The target, a bacterial EthD domain-containing protein: MIKSIALLRRRADLSREAFVDYYERHHAPLILSLMPGIVDYRRNFAVFDGAFVNEGAAPFDFDVVTELWFADRAAYDAAIAVATAPDVAARIAADEENFLDRTGTRMFVVEERRSATAPAMPASCHP

The starting minibinder, 72 residues long: QSLLEEFLEDIREALKSGDKEEILKVFKKYMKKLKKKDDETFKKILYAYGRYLFSKMGGSEEEFEEFAKEFQ

Computed backbone of the complex, before any changes:
């Protein structure tokens, strides 16, 4: 599994509700129609009310943490090749102008580490 | 609608069919067209999407490399 993260900033003239609505109704379907190999697509809209912010920390500069998951490197490379091709890149960029401040966009692959936790009881208990 | 977008629509439909001959026919058709229009995009799509496509069809890296020689 390969996971990509995007930190995206809402366009300043949009309410949170309009931002979420555009992303869910228009942009997410467009991305799914263009990029191959996506096995999971998660939009984690930040809820800043009650957020922990350490004294002296920089202000939040994003409004959503987006995850794109790919089964392997071949799927990821295909998705990136398509997304960066001129015609497709232009279409994605044009749609992003409808809801993002694109000066806030940052995208990167992560190396996920997981801790062992207490497992749920197995659905089937046999030898 | 761009040539690449047409490719993406047609190849996605071909993948739903599960027919390897149809998938390769569609891919080859668009790779020939793309090479004529935009050689840089052609190279990126051929090698990245082509490897992905062969992996989905259960093909080996060697089989993909042999296929890709057709476009040299």
């Amino acid at each position: 599994m390969i996971k990509s993260i995007a930190l995206l900033r809402r366009r300043a003239d949009l309410s949170r509700e309009a931002f979420v609505d555009y992303y869910e109704r228009h942009h997410a379907p467009l991305i799914l129609s263009l990029m191959p190999g996506i096995v999971d697509y998660r939009r984690n809209f930040a809820v800043f009310d009650g957020a922990f912010v350490n004294e002296g920390a920089a202000p939040f500069d994003f409004d959503v943490v987006t995850e794109l998951w790919f089964a392997d490197r071949a799927a990821y490379d295909a998705a990136i090749a398509v997304a960066t091709a001129p015609d497709v890149a232009a279409r994605i960029a044009a749609d992003e102008e409808n809801f993002l401040d694109r000066t806030g966009t940052r995208m990167f692959v992560v190396e996920e580490r997981r801790s062992a936790t207490a497992p749920a009881m197995p659905a089937s208990c046999h030898p | 609608q761009s040539l690449l977008e047409e490719f993406l629509e047609d190849i996605r439909e071909a993948l739903k069919s599960g027919d390897k001959e149809e998938i390769l026919k569609v891919f080859k058709k668009y790779m020939k067209k793309l090479k004529k229009k935009d050689d840089e995009t052609f190279k990126k799509i051929l090698y990245a999407y082509g490897r992905y496509l062969f992996s989905k069809m259960g093909g080996s890296e060697e089989e993909f490399e042999e296929f890709a020689k057709e476009f040299q």

The site joins the target's L32–G37 stretch to its largely helical D72–R91 stretch. Nonpolar L34, P36, A78, A81, V82 and V88 lie among charged D72, D77, D87 and R91. The binder, which carries every change, meets them mainly with helices 1 and 3. Every structure here, and every gain, loss or tie, is a computational estimate rather than a measurement.

Step 1 makes Q1M, at a terminus with no steady target contact, and Y49F, where the helix 3 tyrosine rests on target P36 and V82. The design comes out ahead in the prediction and becomes the template, the running best. F49 keeps both partners, M1 finds none, and binder Y52 loses P36. The contacts do not explain the gain.

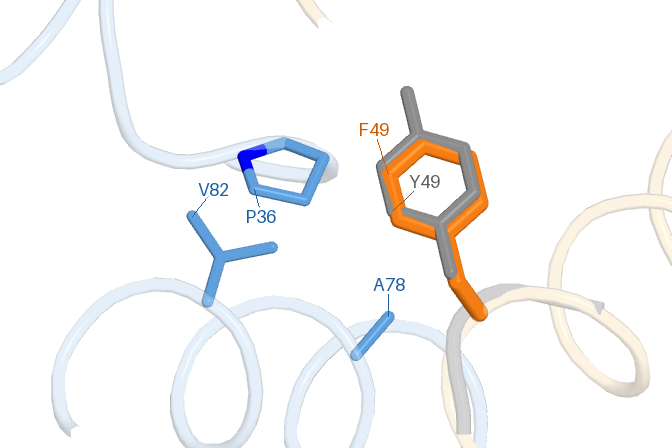
Y49F beside target P36, A78 and V82, with the old side chain gray, the new orange and target residues blue. Only one of the repeated predictions is pictured each time, with dashes for its possible hydrogen bonds; the text follows the consensus of the predictions, so the two can differ.

Step 2 combines L8S in helix 1 with F49G. The leucine lies against target L34 and V82, the phenylalanine against P36 and V82. The prediction puts this far behind, with no reliable placement of the binder. Stripping both side chains probably leaves the nonpolar patch uncovered.

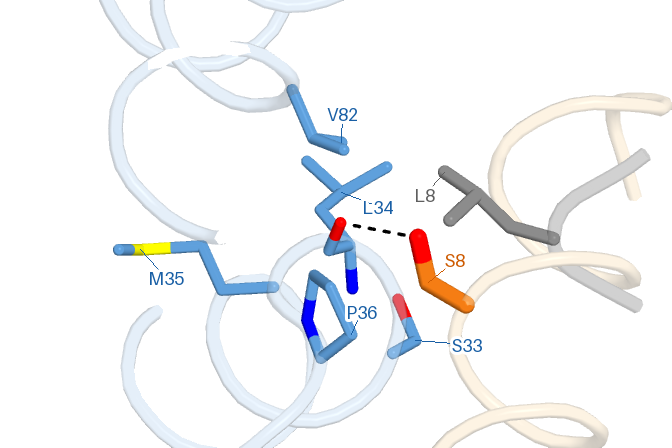
L8S beside target S33–P36 and V82.

Step 3 tries K37E, T41S, F49Y and S55K. Helix 2's K37 pairs with target D87, T41 grazes A85 and P86, F49 covers P36 and V82, and S55 grazes D72. The variant falls far behind and docks uncertainly. Turning a salt bridge into acid facing acid is a plausible cause, though not an isolated one.

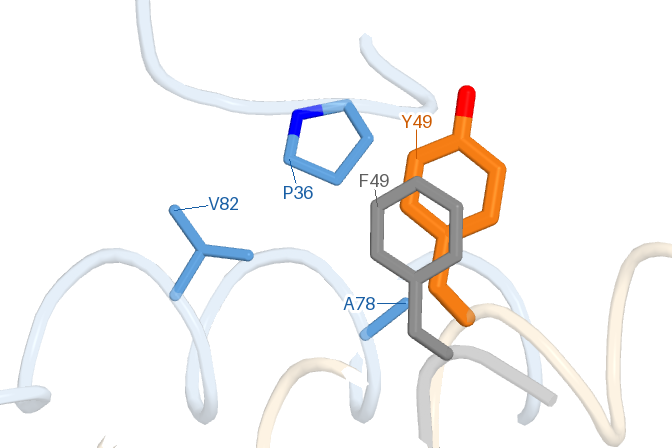
F49Y overlaid on the template's pose, near target P36, A78 and V82.

In step 4, E5A replaces a glutamate that touches target L34 and salt-bridges R91, while I45M replaces an isoleucine seated on A81 and V82. This comes out far behind, without a dependable pose. Alanine cannot pair with R91, and flexible methionine may fit less snugly.

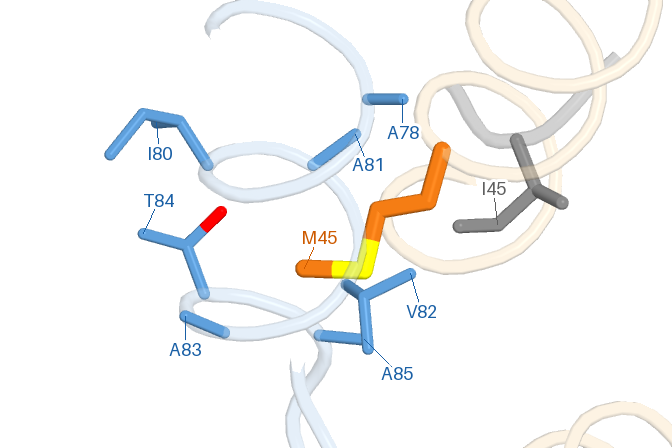
I45M overlaid on the template's pose, near target A78 and I80–A85.

Step 5 brings L8V, R12N, R51N and Y52F. L8 touches target L34 and V82, R12 hydrogen-bonds to the L32 and S33 backbone, R51 skims A74, and Y52 spans G37, A74, A75 and A78. The prediction leaves it far behind. V8 trades V82 for S33 and P36, N12 bonds to the G37 backbone, N51 has no steady partner, and F52 loses G37. Binder contacts with D77, D87 and R91 also go, suggesting a disturbed fit throughout.

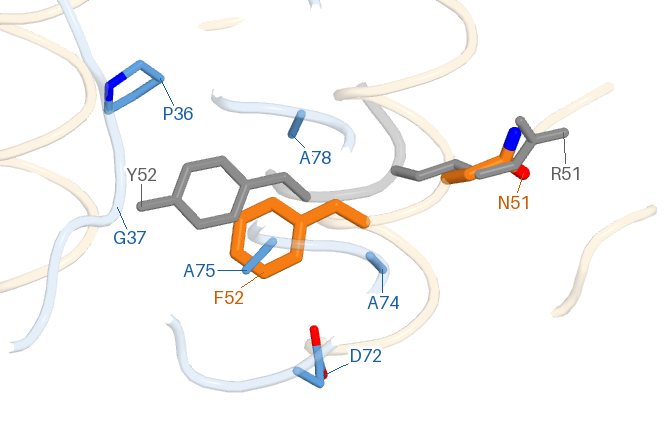
Y52F and R51N beside target P36, G37, D72, A74, A75 and A78.

Step 6 joins D38T, I45M, F49Y and R51Y. Loop residue D38 and R51 only brush target P86 and A74 respectively, while I45 and F49 share V82. It lands far behind, with no trustworthy pose. I45M recurs from step 4, making it a suspect.

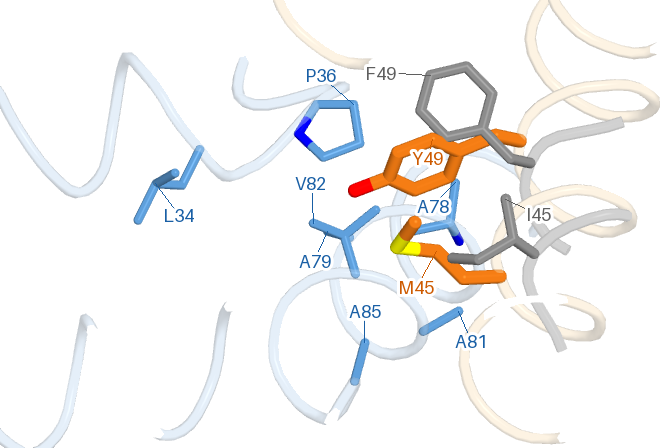
F49Y and I45M overlaid on the template's pose, near target L34, P36, A78, A81 and V82.

Step 7 pairs S2A, where the serine meets target D87, with E5Y, at R91's salt-bridge partner. The design ends far behind in the prediction and cannot be placed reliably. Tyrosine's added bulk and missing charge may both matter.

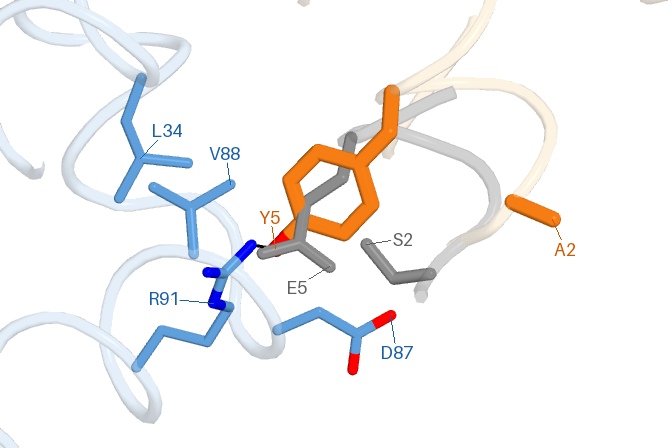
E5Y and S2A beside target L34, D87, V88 and R91.

Step 8 makes E5M, R12A, I45P and S55G. The old residues meet target R91, the L32–S33 backbone, A81 and V82, and, faintly, D72, respectively. This comes out far behind, its pose unresolved. Both polar anchors of helix 1 are removed, and proline and glycine probably destabilize helix 3.

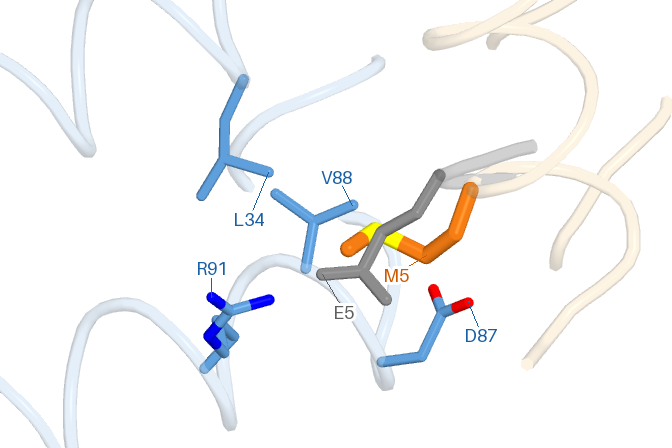
E5M beside target L34, D87, V88 and R91.

Step 9 tests E5G, K44A, I45L and A48I. E5 pairs with target R91, K44 grazes A81, I45 sits on A81 and V82, and A48 lies against D77. The variant trails far behind, with no credible docking. Besides the missing acid, isoleucine may crowd a space suited to alanine.

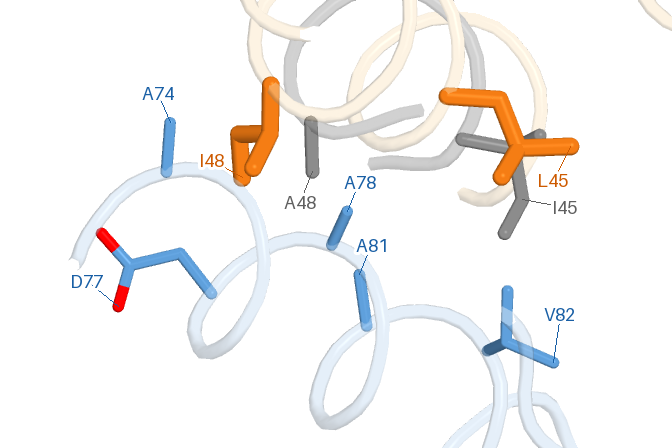
A48I and I45L beside target A74, D77, A78, A81 and V82.

Step 10 combines L8V, L46F, F49Y and S55K. L8 touches target L34 and V82, L46 has no steady partner, F49 covers P36 and V82, and S55 grazes D72. It comes out ahead in the prediction and becomes the template. V8 and Y49 keep their partners, F46 gains none, Y52 regains P36, and K55 forms a salt bridge with D72. That bridge is the likeliest benefit, though no change is isolated. Since V8, Y49 and K55 are tolerated here, the losses in steps 3, 5 and 6 more likely stem from their companions.

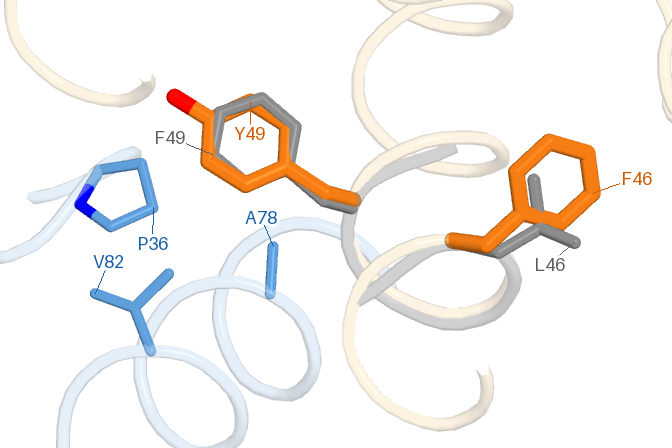
F49Y and L46F with target P36, A78 and V82.

Step 11 tries E5D, I45M, A48G and Y52M. E5 pairs with target R91, I45 and A48 line the D77–V82 helix face, and Y52 covers P36, G37 and nearby alanines while hydrogen-bonding to the G37 backbone. The prediction sets it far behind, with no settled pose. Aspartate may be too short, and methionine lacks tyrosine's ring and hydroxyl.

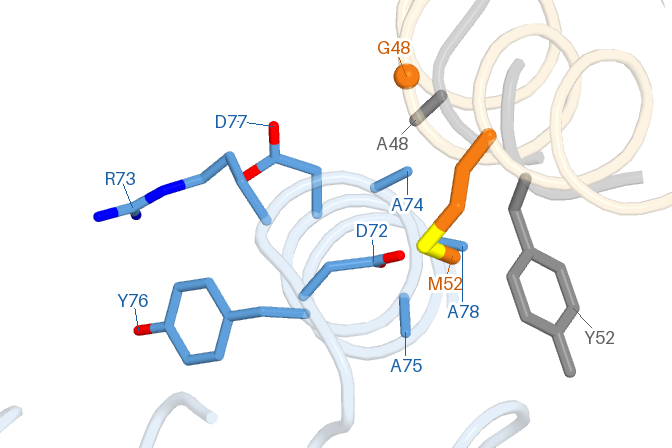
Y52M and A48G overlaid on the template's pose, near target D72–A78.

Step 12 makes I45V, over target A81 and V82, and K55E, at D72's partner. The design comes out behind. V45 reaches only A81, V8 also loses V82, and E55 puts negative charge near D72. Thinner packing and repulsion probably both contribute.

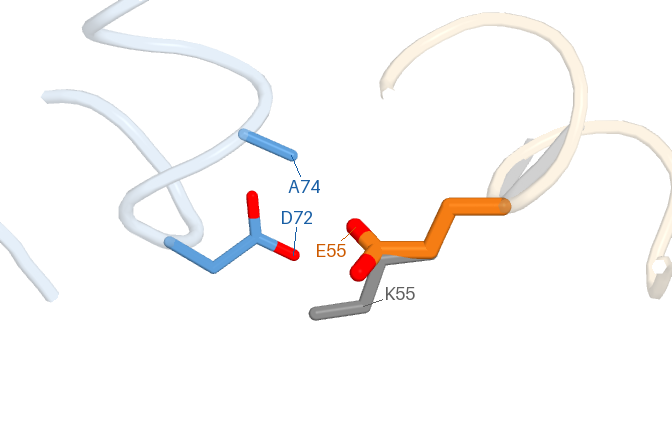
K55E beside target D72 and A74.

Step 13 pairs R12Y with K44E. In this template R12 bonds to the target's L32, S33 and M35 backbone, and K44 to T84. The result is far behind in the prediction. Y12 has no steady contact, E44 only skims A81, and V8 loses V82. Tyrosine presumably cannot replace arginine's fan of hydrogen-bond donors.

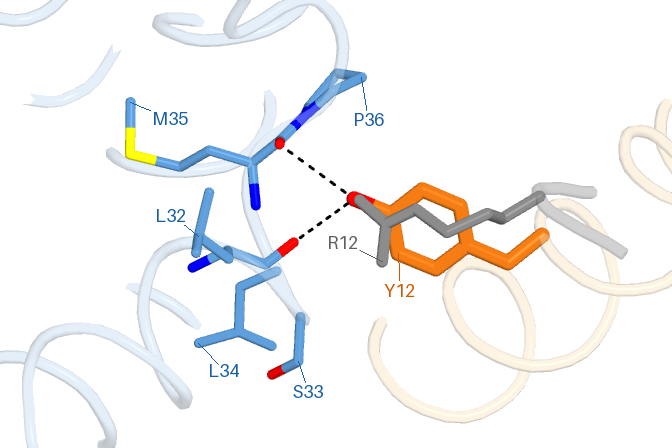
R12Y beside target L32–P36.

Step 14 combines L4F, where the helix 1 leucine rests on target V88, with K44E, at T84's partner. It too comes out far behind. F4 adds A85 and binder T41 settles on A85 and P86, but the T84 bond and V8's contact with V82 disappear. Both losses echo step 13, casting suspicion on K44E.

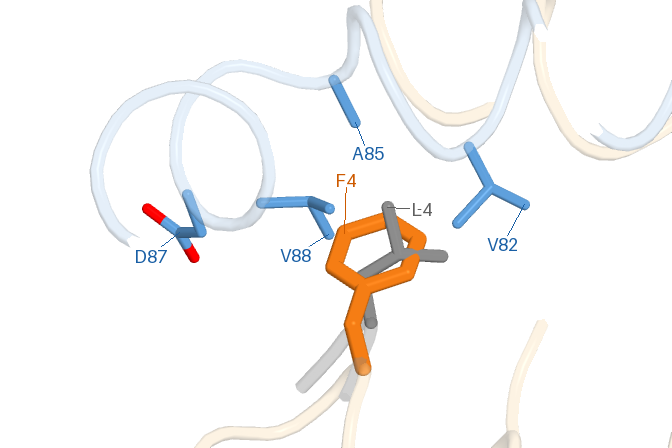
L4F beside target V82, A85, D87 and V88.

Step 15 brings R12Y, K37R, Y49S and Y52D. R12 holds the target's L32, S33 and M35 backbone, K37 pairs with D87, and the tyrosines flank P36. The variant drops far behind, its placement uncertain. Small polar residues probably cover this nonpolar surface poorly.

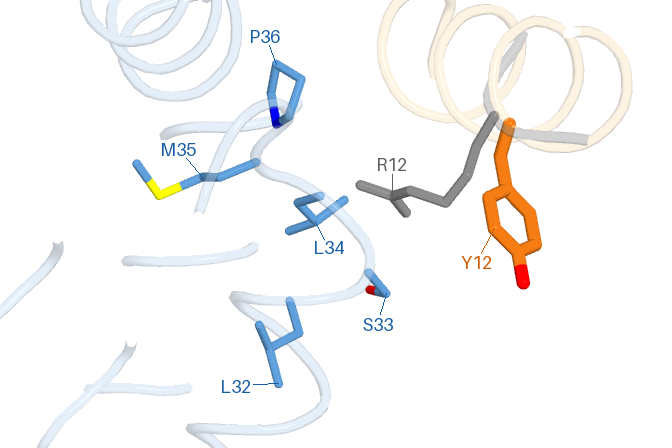
R12Y overlaid on the template's pose, near target L32–P36.

Step 16 makes E5R, V8E, R12M and K44E, whose old residues meet target R91, L34 and V82, the backbone around S33, and T84, respectively. The prediction places it far behind, without a convincing pose. Arginine would repel R91, and burying glutamate against L34 is likely costly.

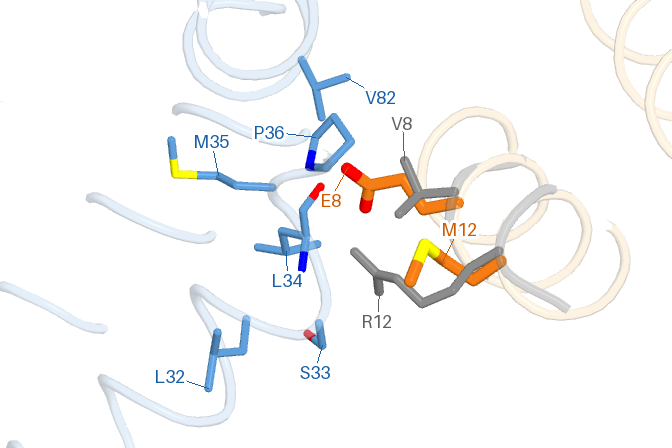
R12M and V8E overlaid on the template's pose, near target L32–P36 and V82.

Step 17 tests E5Q, R12M, A48G and K55P. E5 and K55 pair with target R91 and D72, R12 bonds to the backbone around S33, and A48 touches D77. It comes out far behind, and the binder shifts. Q5 moves to D87 and V88, M12 rests on S33 and P36, G48 grazes alanines, and P55 has no steady partner. New hydrogen bonds from binder S2 to D87 apparently cannot offset the lost polar anchors.

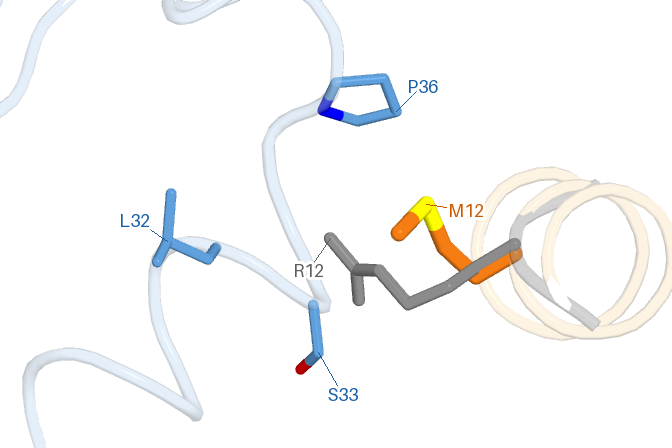
R12M with the old binder overlaid on the new pose, near target L32, S33 and P36.

The best design is step 10's, far ahead of the start in the prediction and with a confidently modelled interface. It carries Q1M, L8V, L46F and S55K, with tyrosine restored at 49: MSLLEEFVEDIREALKSGDKEEILKVFKKYMKKLKKKDDETFKKIFYAYGRYLFKKMGGSEEEFEEFAKEFQ

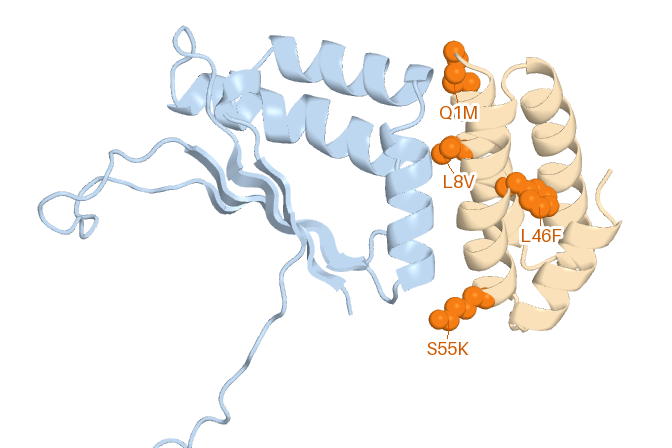
The final complex, target pale blue and binder pale orange, with side chains that differ from the start as orange spheres.

The predictions favor a nonpolar center: binder L4 on target V88, valine or leucine at 8 on L34 and V82, isoleucine at 45 on A81 and V82, and tyrosine or phenylalanine at 49 on P36 and V82. Small A48 fits against D77, and Y52 supplies a ring and a hydrogen bond at G37.

Around that center they favor long, charged side chains: binder E5 for target R91, K37 for D87, K55 for D72, K44 for T84, and R12 for the L32, S33 and M35 backbone. They disfavor like charges facing each other, polar residues in the center, and proline or glycine in the contacting helices. Every variant altering E5, R12 or I45 falls behind, but changes always come in groups, so each position's importance remains an inference.